Researcher: The target is the phage tail assembly chaperone protein (E, or 41 or 14) from Hyphomicrobiales.

Target sequence: MFTRTKTRTVHFDAPFTLTGLEGVHPPGDYQVQDDEEQITGISWLAYRRVATAIEVVAGKKTSLIGIDPSELDAALELDRVLAGQESPNTTH

Starting minibinder: GLRRIERMLREFERAMGSGDWDALLDQLIRIVRALARESDRYRSLLRLFEGRIRIARATPYSPAEQQRILRRYYRAAAIILDRIRQ

Modelled complex:
């Protein structure tokens, strides 16, 4: 069984919380890691995501904390809604 | 229903000039909770919104910052209501 780790950067404009992540975390850029496993027993090469984690600073250490990727997506959507609505859409 | 939430938002907007930060955040929590009951799609996002409101309550903002925050939260709740209607 083969595994791989993929890293991506996400951005928060405001302090935030996530389930499973203790405390309030400051605005900024955060590294997110997705761990994937190769799916075996099939005739084509495929990977599935098995874990997601966010890198945060706790005291003097950088820690990698497991999180729910769906909740991360919701938190990022909320951050954009709270930060970025400059003009109402005046359609009709 | 969604009409009740719309009325709650109008009441919140009228009350924003009161300067009663804690009361306004309580009103907003009620709105956010009501929105969460109306949409499975936005329930997780709205729970996180409630978390942001709790952070704001615990932060010693100036009156000017409080008004900017309340206006942002009002707009966000209104946008989410509109998205739920669609």
């Amino acid at each position: 069984m083969f595994t791989r780790t993929k890293t991506r950067t996400v951005h928060f404009d405001a302090p935030f919380t996530l389930t499973g992540l203790e405390g309030v975390h400051p605005p900024g850029d955060y590294q997110v890691q997705d761990d994937e496993e190769q799916i075996t027993g099939i005739s084509w090469l495929a990977y599935r995501r098995v874990a997601t984690a966010i890198e945060v600073v706790a005291g003097k250490k950088t820690s990698l904390i497991g999180i729910d990727p769906s909740e991360l997506d919701a938190a990022l959507e909320l951050d954009r809604v709270l930060a970025g609505q400059e003009s109402p859409n005046t359609t009709h | 229903g969604l009409r009740r939430i719309e009325r709650m938002l109008r009441e919140f907007e009228r009350a924003m000039g009161s300067g009663d930060w804690d009361a306004l955040l309580d009103q907003l929590i009620r709105i956010v909770r009501a929105l969460a009951r109306e949409s499975d799609r936005y329930r997780s996002l709205l729970r996180l919104f409630e978390g942001r409101i709790r952070i704001a309550r615990a932060t010693p903002y100036s009156p000017a910052e409080q008004q900017r925050i309340l206006r942002r939260y009002y707009r966000a709740a209104a946008i989410i209501l509109d998205r739920i209607r669609q």

Modeller: Every structure here, and every gain, loss or unchanged result, is computed rather than measured.

Researcher: Is S44L, in the binder's helix 3, a favourable replacement?

Modeller: Yes, it is predicted to be favourable. Serine only grazes target A74, while leucine lies against target S70, E71 and A74, probably burying more of that helix. This becomes the current lead.

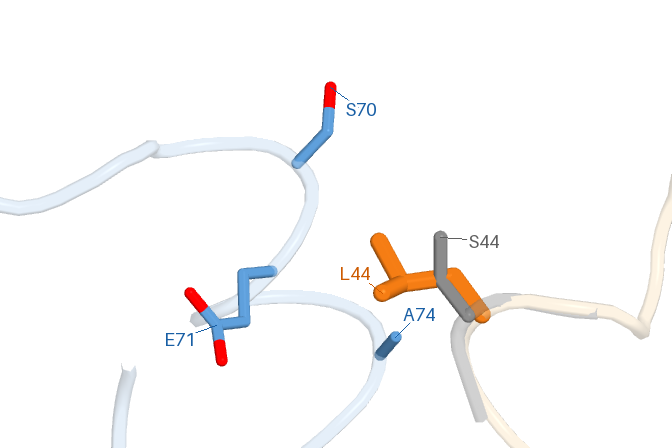
S44L beside target S70, E71 and A74, with the old side chain gray, the new one orange and target residues blue. Dashes in these pictures mark polar contacts in a single prediction; the text goes by what most predictions agree on, which may be fewer bonds.

Researcher: Does L48A, a turn further along, make it a weaker binder?

Modeller: No, predicted binding is about unchanged, so the lead stays. Leucine covers target E71, A74 and A75; alanine meets A75 and L78. Binder L44 loses some contact while I55 and A76 gain some, which may even things out.

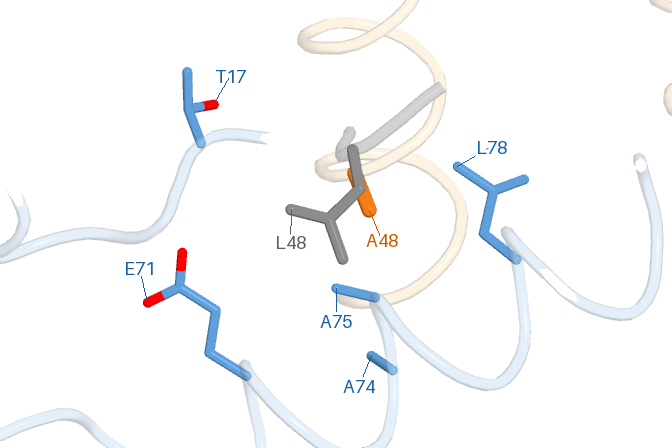
L48A with target E71, A74, A75 and L78.

Researcher: Does E13R, in helix 1, strengthen or weaken the complex?

Modeller: Neither, in the prediction. The charge reverses, but neither side chain steadily touches the target. It is not kept.

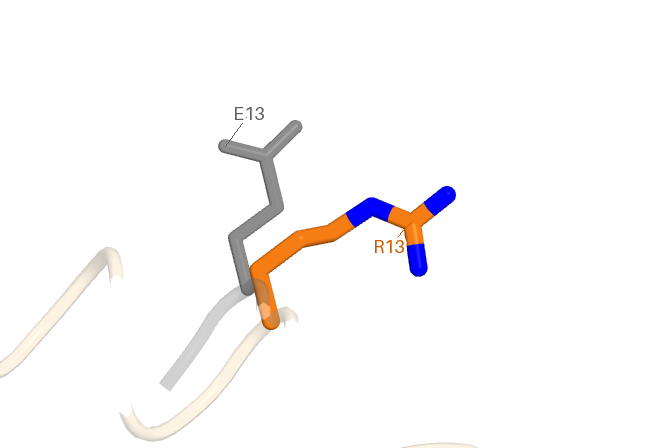
E13R, with no target residue close enough to draw.

Researcher: Take L48A and R52E in helix 3, with Y73R and I79A in helix 4. Does binding drop?

Modeller: Yes, predicted binding drops sharply, with no reliable placement on the target. In the lead, binder R52 pairs with target D79, which glutamate could repel. Binder Y73 and I79 cover target L82 and V81, so hydrophobic packing may suffer too. The blame cannot be divided.

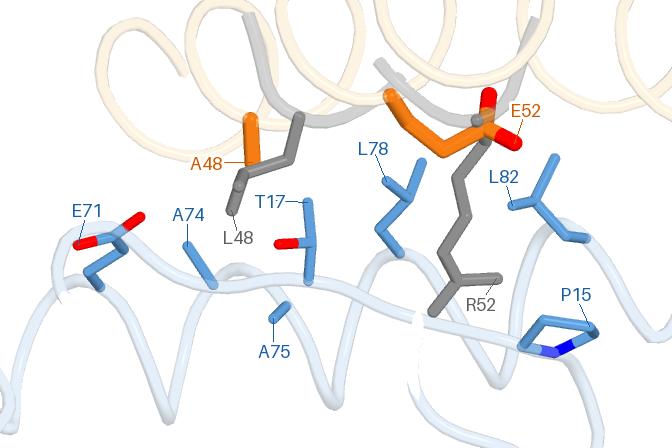
R52E and L48A with target P15, A75, L78 and L82.

Researcher: Would D40E, in the loop before helix 3, strengthen the grip?

Modeller: No, predicted binding stays roughly where it was. Both acids lack lasting target contact, and aspartate remains.

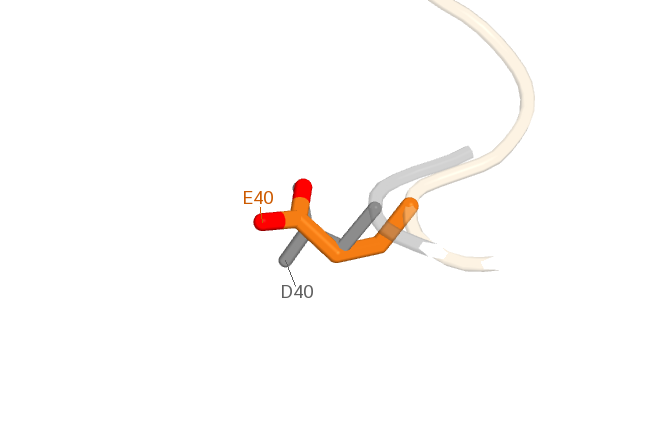
D40E, with no target residue within drawing range.

Researcher: Does combining I55V in helix 3 with Y73H, A76E and I79T in helix 4 weaken the interaction?

Modeller: Yes, greatly in the prediction, and no dependable pose emerges. Binder I55 normally rests on target F16 and V24, while the other positions face target V81 and L82. Smaller or more polar side chains plausibly suit these greasy patches poorly, though no replacement is isolated.

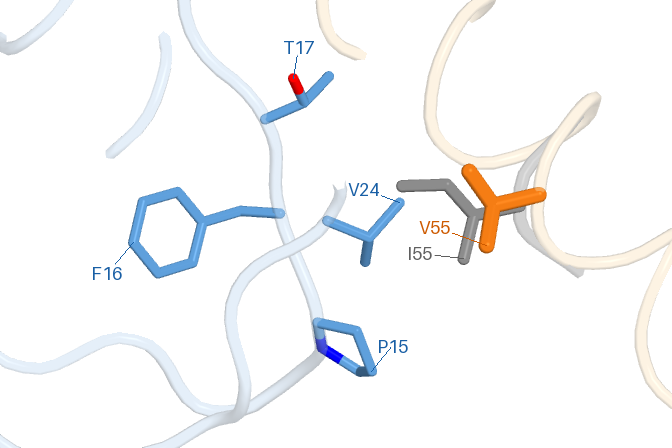
I55V laid onto the earlier pose, with target P15, F16, T17 and V24.

Researcher: Is R52L on its own favourable?

Modeller: No, it is predicted to be strongly unfavourable. Arginine hydrogen-bonds to the backbone of target P15, forms a salt bridge with D79 and leans on L82. Leucine holds none of these, and the binder shifts. The site seems to need a long side chain with a positive tip.

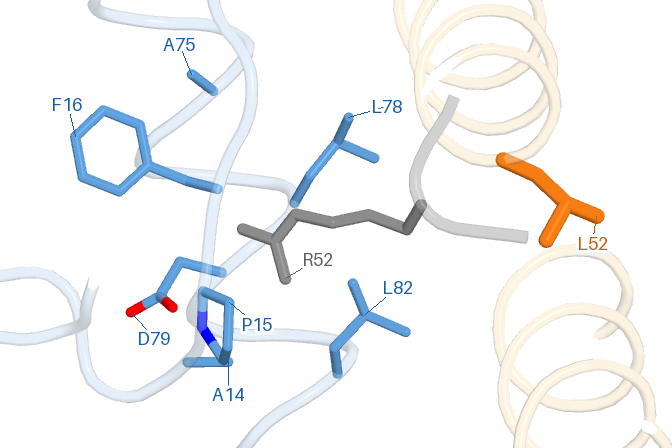
R52L with target P15, D79 and L82.

Researcher: Does R72K, in helix 4, make a weaker binder?

Modeller: No, computed binding is much the same. Arginine skims target L82 and A83, and lysine skims L82 with the same charge. The lead stands.

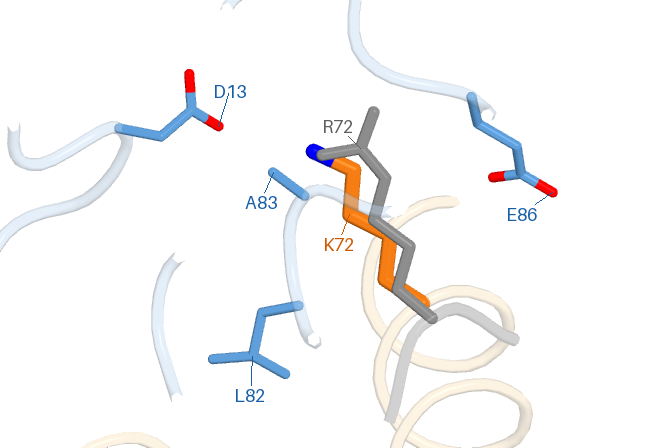
R72K near target L82 and A83.

Researcher: Do R52K and I55M, with R72E and R83Q in helix 4, strengthen or weaken the complex?

Modeller: Neither, as modelled, although the pose moves. Lysine keeps the hydrogen bond to target P15 and packs against L78 and L82, without the D79 bridge. Methionine and glutamate touch the target only lightly. Glutamine gives up the salt bridge to target E77, but binder R41 takes it over, perhaps compensating. None is carried forward.

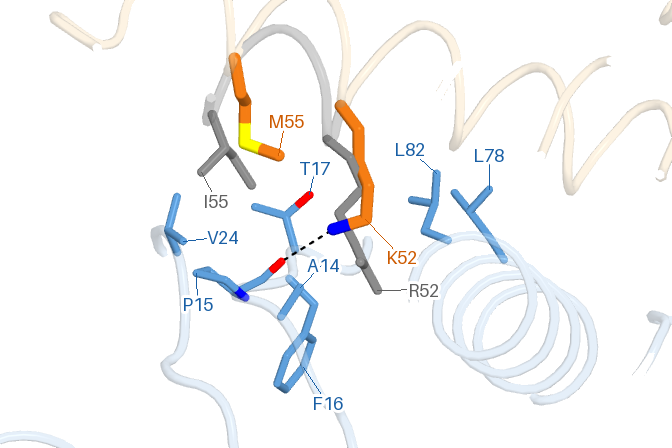
R52K and I55M with target P15, F16, V24, L78 and L82.

Researcher: Judge W21F in helix 2 and loop replacement S39D, together with L44A and I55T. Does binding drop?

Modeller: Yes, it is predicted to drop. Positions 21 and 39 make no steady target contact. Alanine merely brushes target A74, and threonine leaves target F16 and hardly reaches V24. Thinner packing at both ends of the contact surface is a likely cause, though not an isolated one.

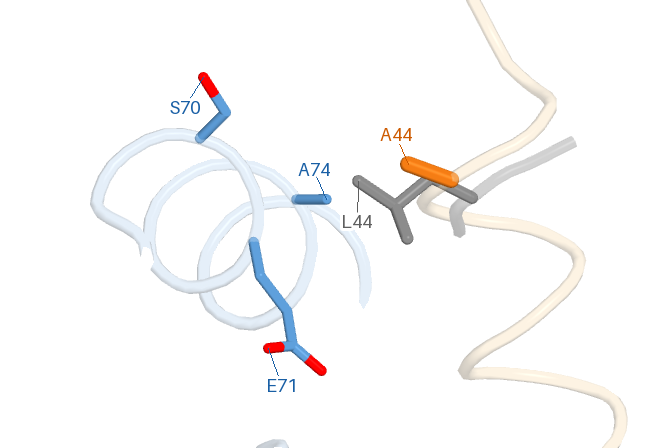
L44A with target S70, E71 and A74.

Researcher: Would L48V strengthen the grip?

Modeller: No, the predicted grip is about the same, so the lead stays. Valine retains only target A75. Binder R52 trades target P15 and L82 for L78, suggesting that its backbone hydrogen bond is dispensable.

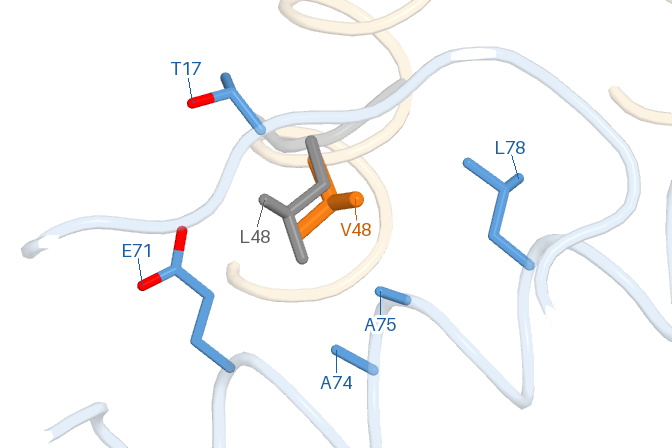
L48V with target E71, A74, A75 and L78.

Researcher: Does the loop replacement D20G, with L48A, F49L and G51N in helix 3, weaken the interaction?

Modeller: No, the modelled interaction tightens, and all four enter the current lead. Position 20 stays off the target. Alanine meets target A75 and L78, leucine keeps L78 but releases L82, and asparagine newly reaches T17. Binder R52 settles on target L78 and loses its P15 bond, R72 engages target L82, and L44 retains only target S70. L48A alone was neutral, so the gain presumably involves the others, but none can be singled out.

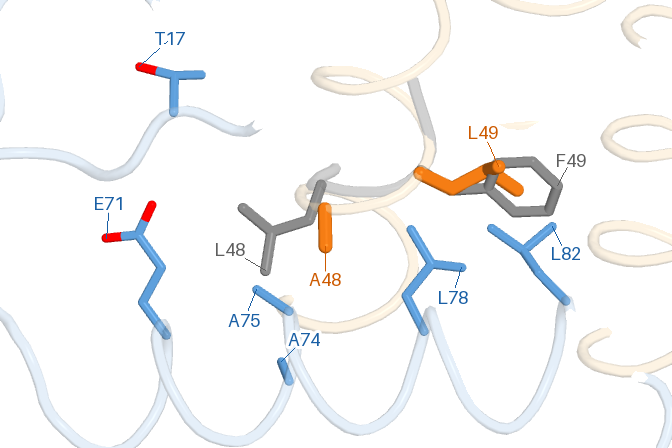
L48A and F49L with target T17, A75, L78 and L82.

Researcher: Is R72K favourable on this lead?

Modeller: It is predicted to be neutral and is not kept. Arginine now hydrogen-bonds to the backbone of target L82. Lysine preserves the packing there and has a backbone hydrogen bond with target Q85, apparently a fair exchange.

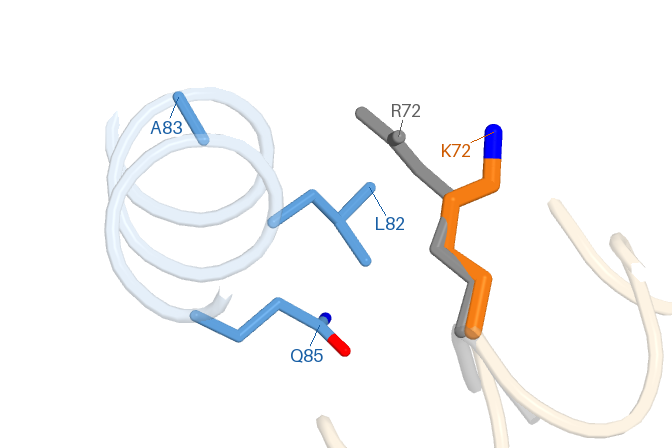
R72K with target L82, A83 and Q85.

Researcher: Do L44I, L45F and L49E in helix 3, plus R83E, make a weaker binder?

Modeller: Yes, far weaker by prediction, with no trustworthy pose. In the lead, binder L45 and L49 cover target L78, and R83 pairs with target E77. The variant would put a charge against that leucine and an acid against an acid, while reshaping the packing at 44 and 45. Any of these might contribute.

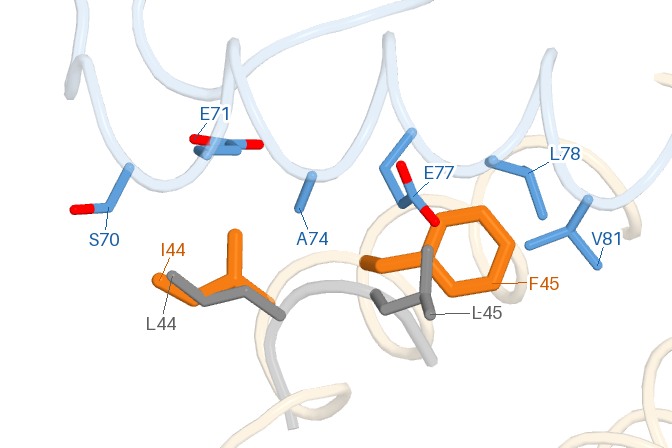
L45F and L44I laid onto the earlier pose, with target S70, A74, E77 and L78.

Researcher: Does L35M in helix 2, with L45E and R57K in helix 3 and I79T, strengthen or weaken the complex?

Modeller: It weakens the predicted complex. Positions 35 and 57 lie off the interface. Glutamate scarcely touches target E77 and L78, where leucine packed, and threonine lets go of target V81. The salt bridge from binder R83 also disappears. Lost hydrophobic cover and repulsion from target E77 are both plausible.

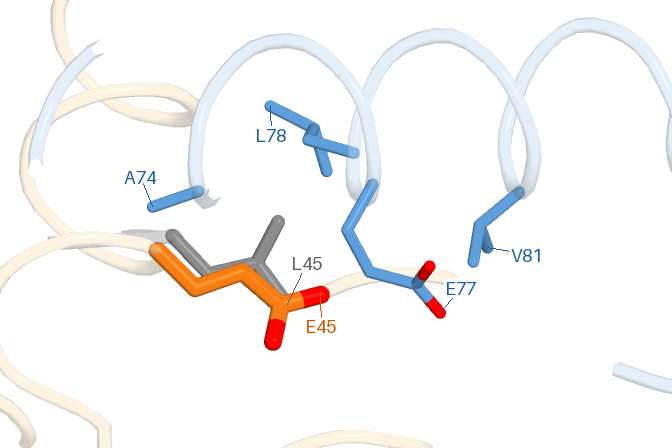
L45E with target A74, E77, L78 and V81.

Researcher: With A15S in helix 1, does binding drop?

Modeller: No, it holds steady in the prediction. Neither alanine nor serine engages the target, and the lead is unchanged.

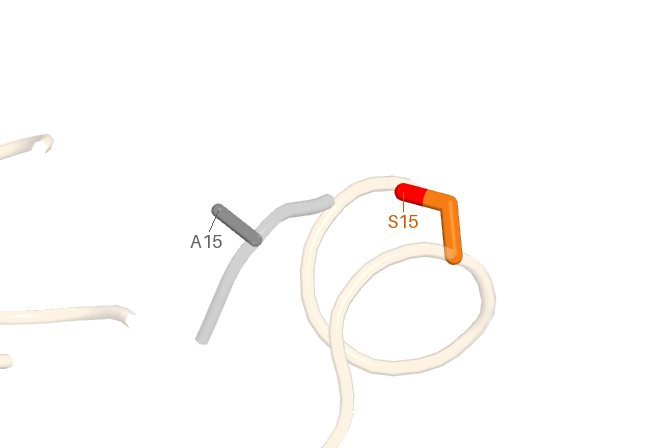
A15S, with the old binder laid onto the new pose and no target residue near enough to draw.

Researcher: Would D40E strengthen this lead's grip?

Modeller: No, expected binding barely moves. The longer acid again finds no steady partner on the target and is left out.

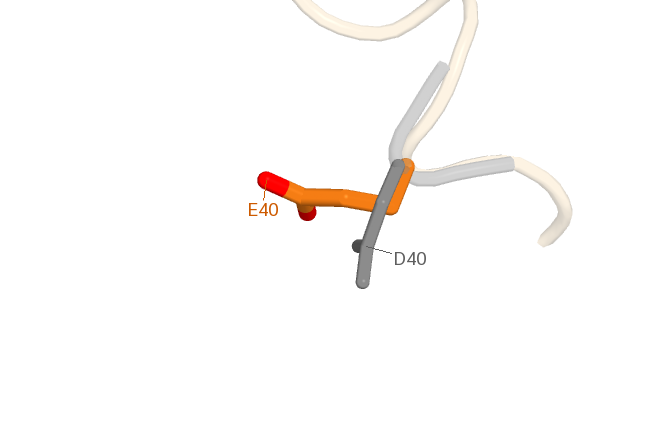
D40E, with no target residue close enough to show.

Researcher: Does the set L44F, L45H, R72F and R83Y weaken the interaction?

Modeller: Yes, predicted binding falls steeply and the pose shifts. The rings do make contacts: F44 with target D68, S70 and E71, H45 through a hydrogen bond to target E77, and F72 with target L82, Q85 and E86. But position 45 leaves target L78, binder R52 and I79 lose packing, and tyrosine cannot keep the E77 salt bridge. The new contacts seem a poor substitute for those lost.

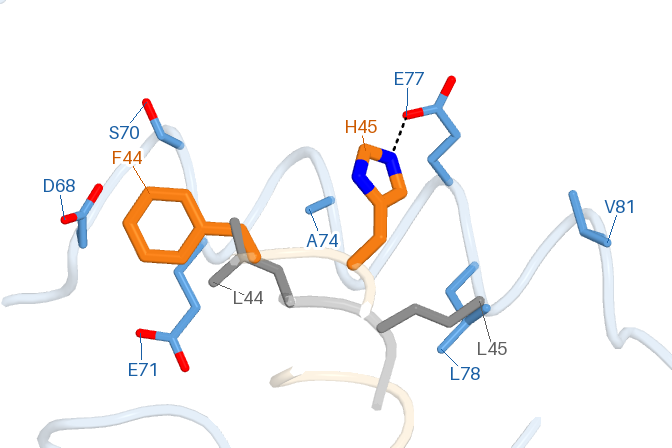
L45H and L44F with target D68, S70, E71, E77 and L78.

Researcher: Which design comes out best overall?

Modeller: The one carrying S44L, D20G, L48A, F49L and G51N. It is predicted to bind better than the start, with a confidently modelled interface.

Its sequence: GLRRIERMLREFERAMGSGGWDALLDQLIRIVRALARESDRYRLLLRALENRIRIARATPYSPAEQQRILRRYYRAAAIILDRIRQ

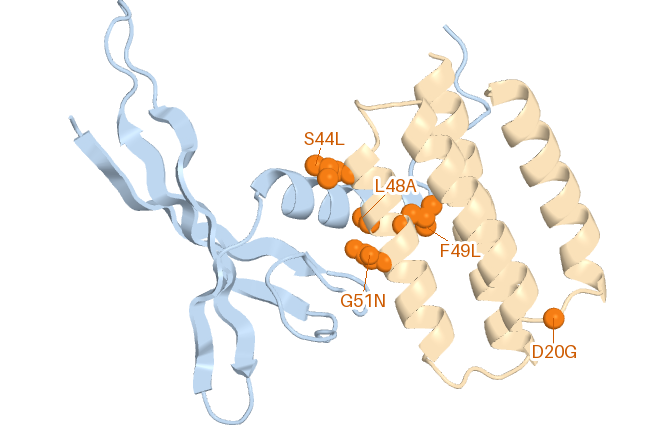
The final complex, with the target pale blue, the binder pale orange and side chains that differ from the start as orange spheres.

Researcher: What does this target want from a binder?

Modeller: The predictions favour hydrophobic cover along the target helix from S70 to L82, supplied by binder helices 3 and 4. That means leucine at 44 near target S70, leucines at 45 and 49 on target L78, I79 on target V81 and Y73 on target L82. Binder I55 covers the target loops at F16 and V24, with N51 beside target T17. Of these, only leucine at 44 shows its benefit in a step of its own.

They also favour positive charge facing the target's acids: arginine, or possibly lysine, at 52 near target D79, and an arginine such as R83 reaching target E77. Position 48 tolerates alanine or valine, 72 accepts lysine, and the single replacements away from the interface make little difference.

The clearest thing to avoid is leucine at 52. On the evidence of combined replacements, the predictions also disfavour acids facing target E77 or D79, polar groups on the hydrophobic patches, and bulky rings introduced together at 44, 45, 72 and 83.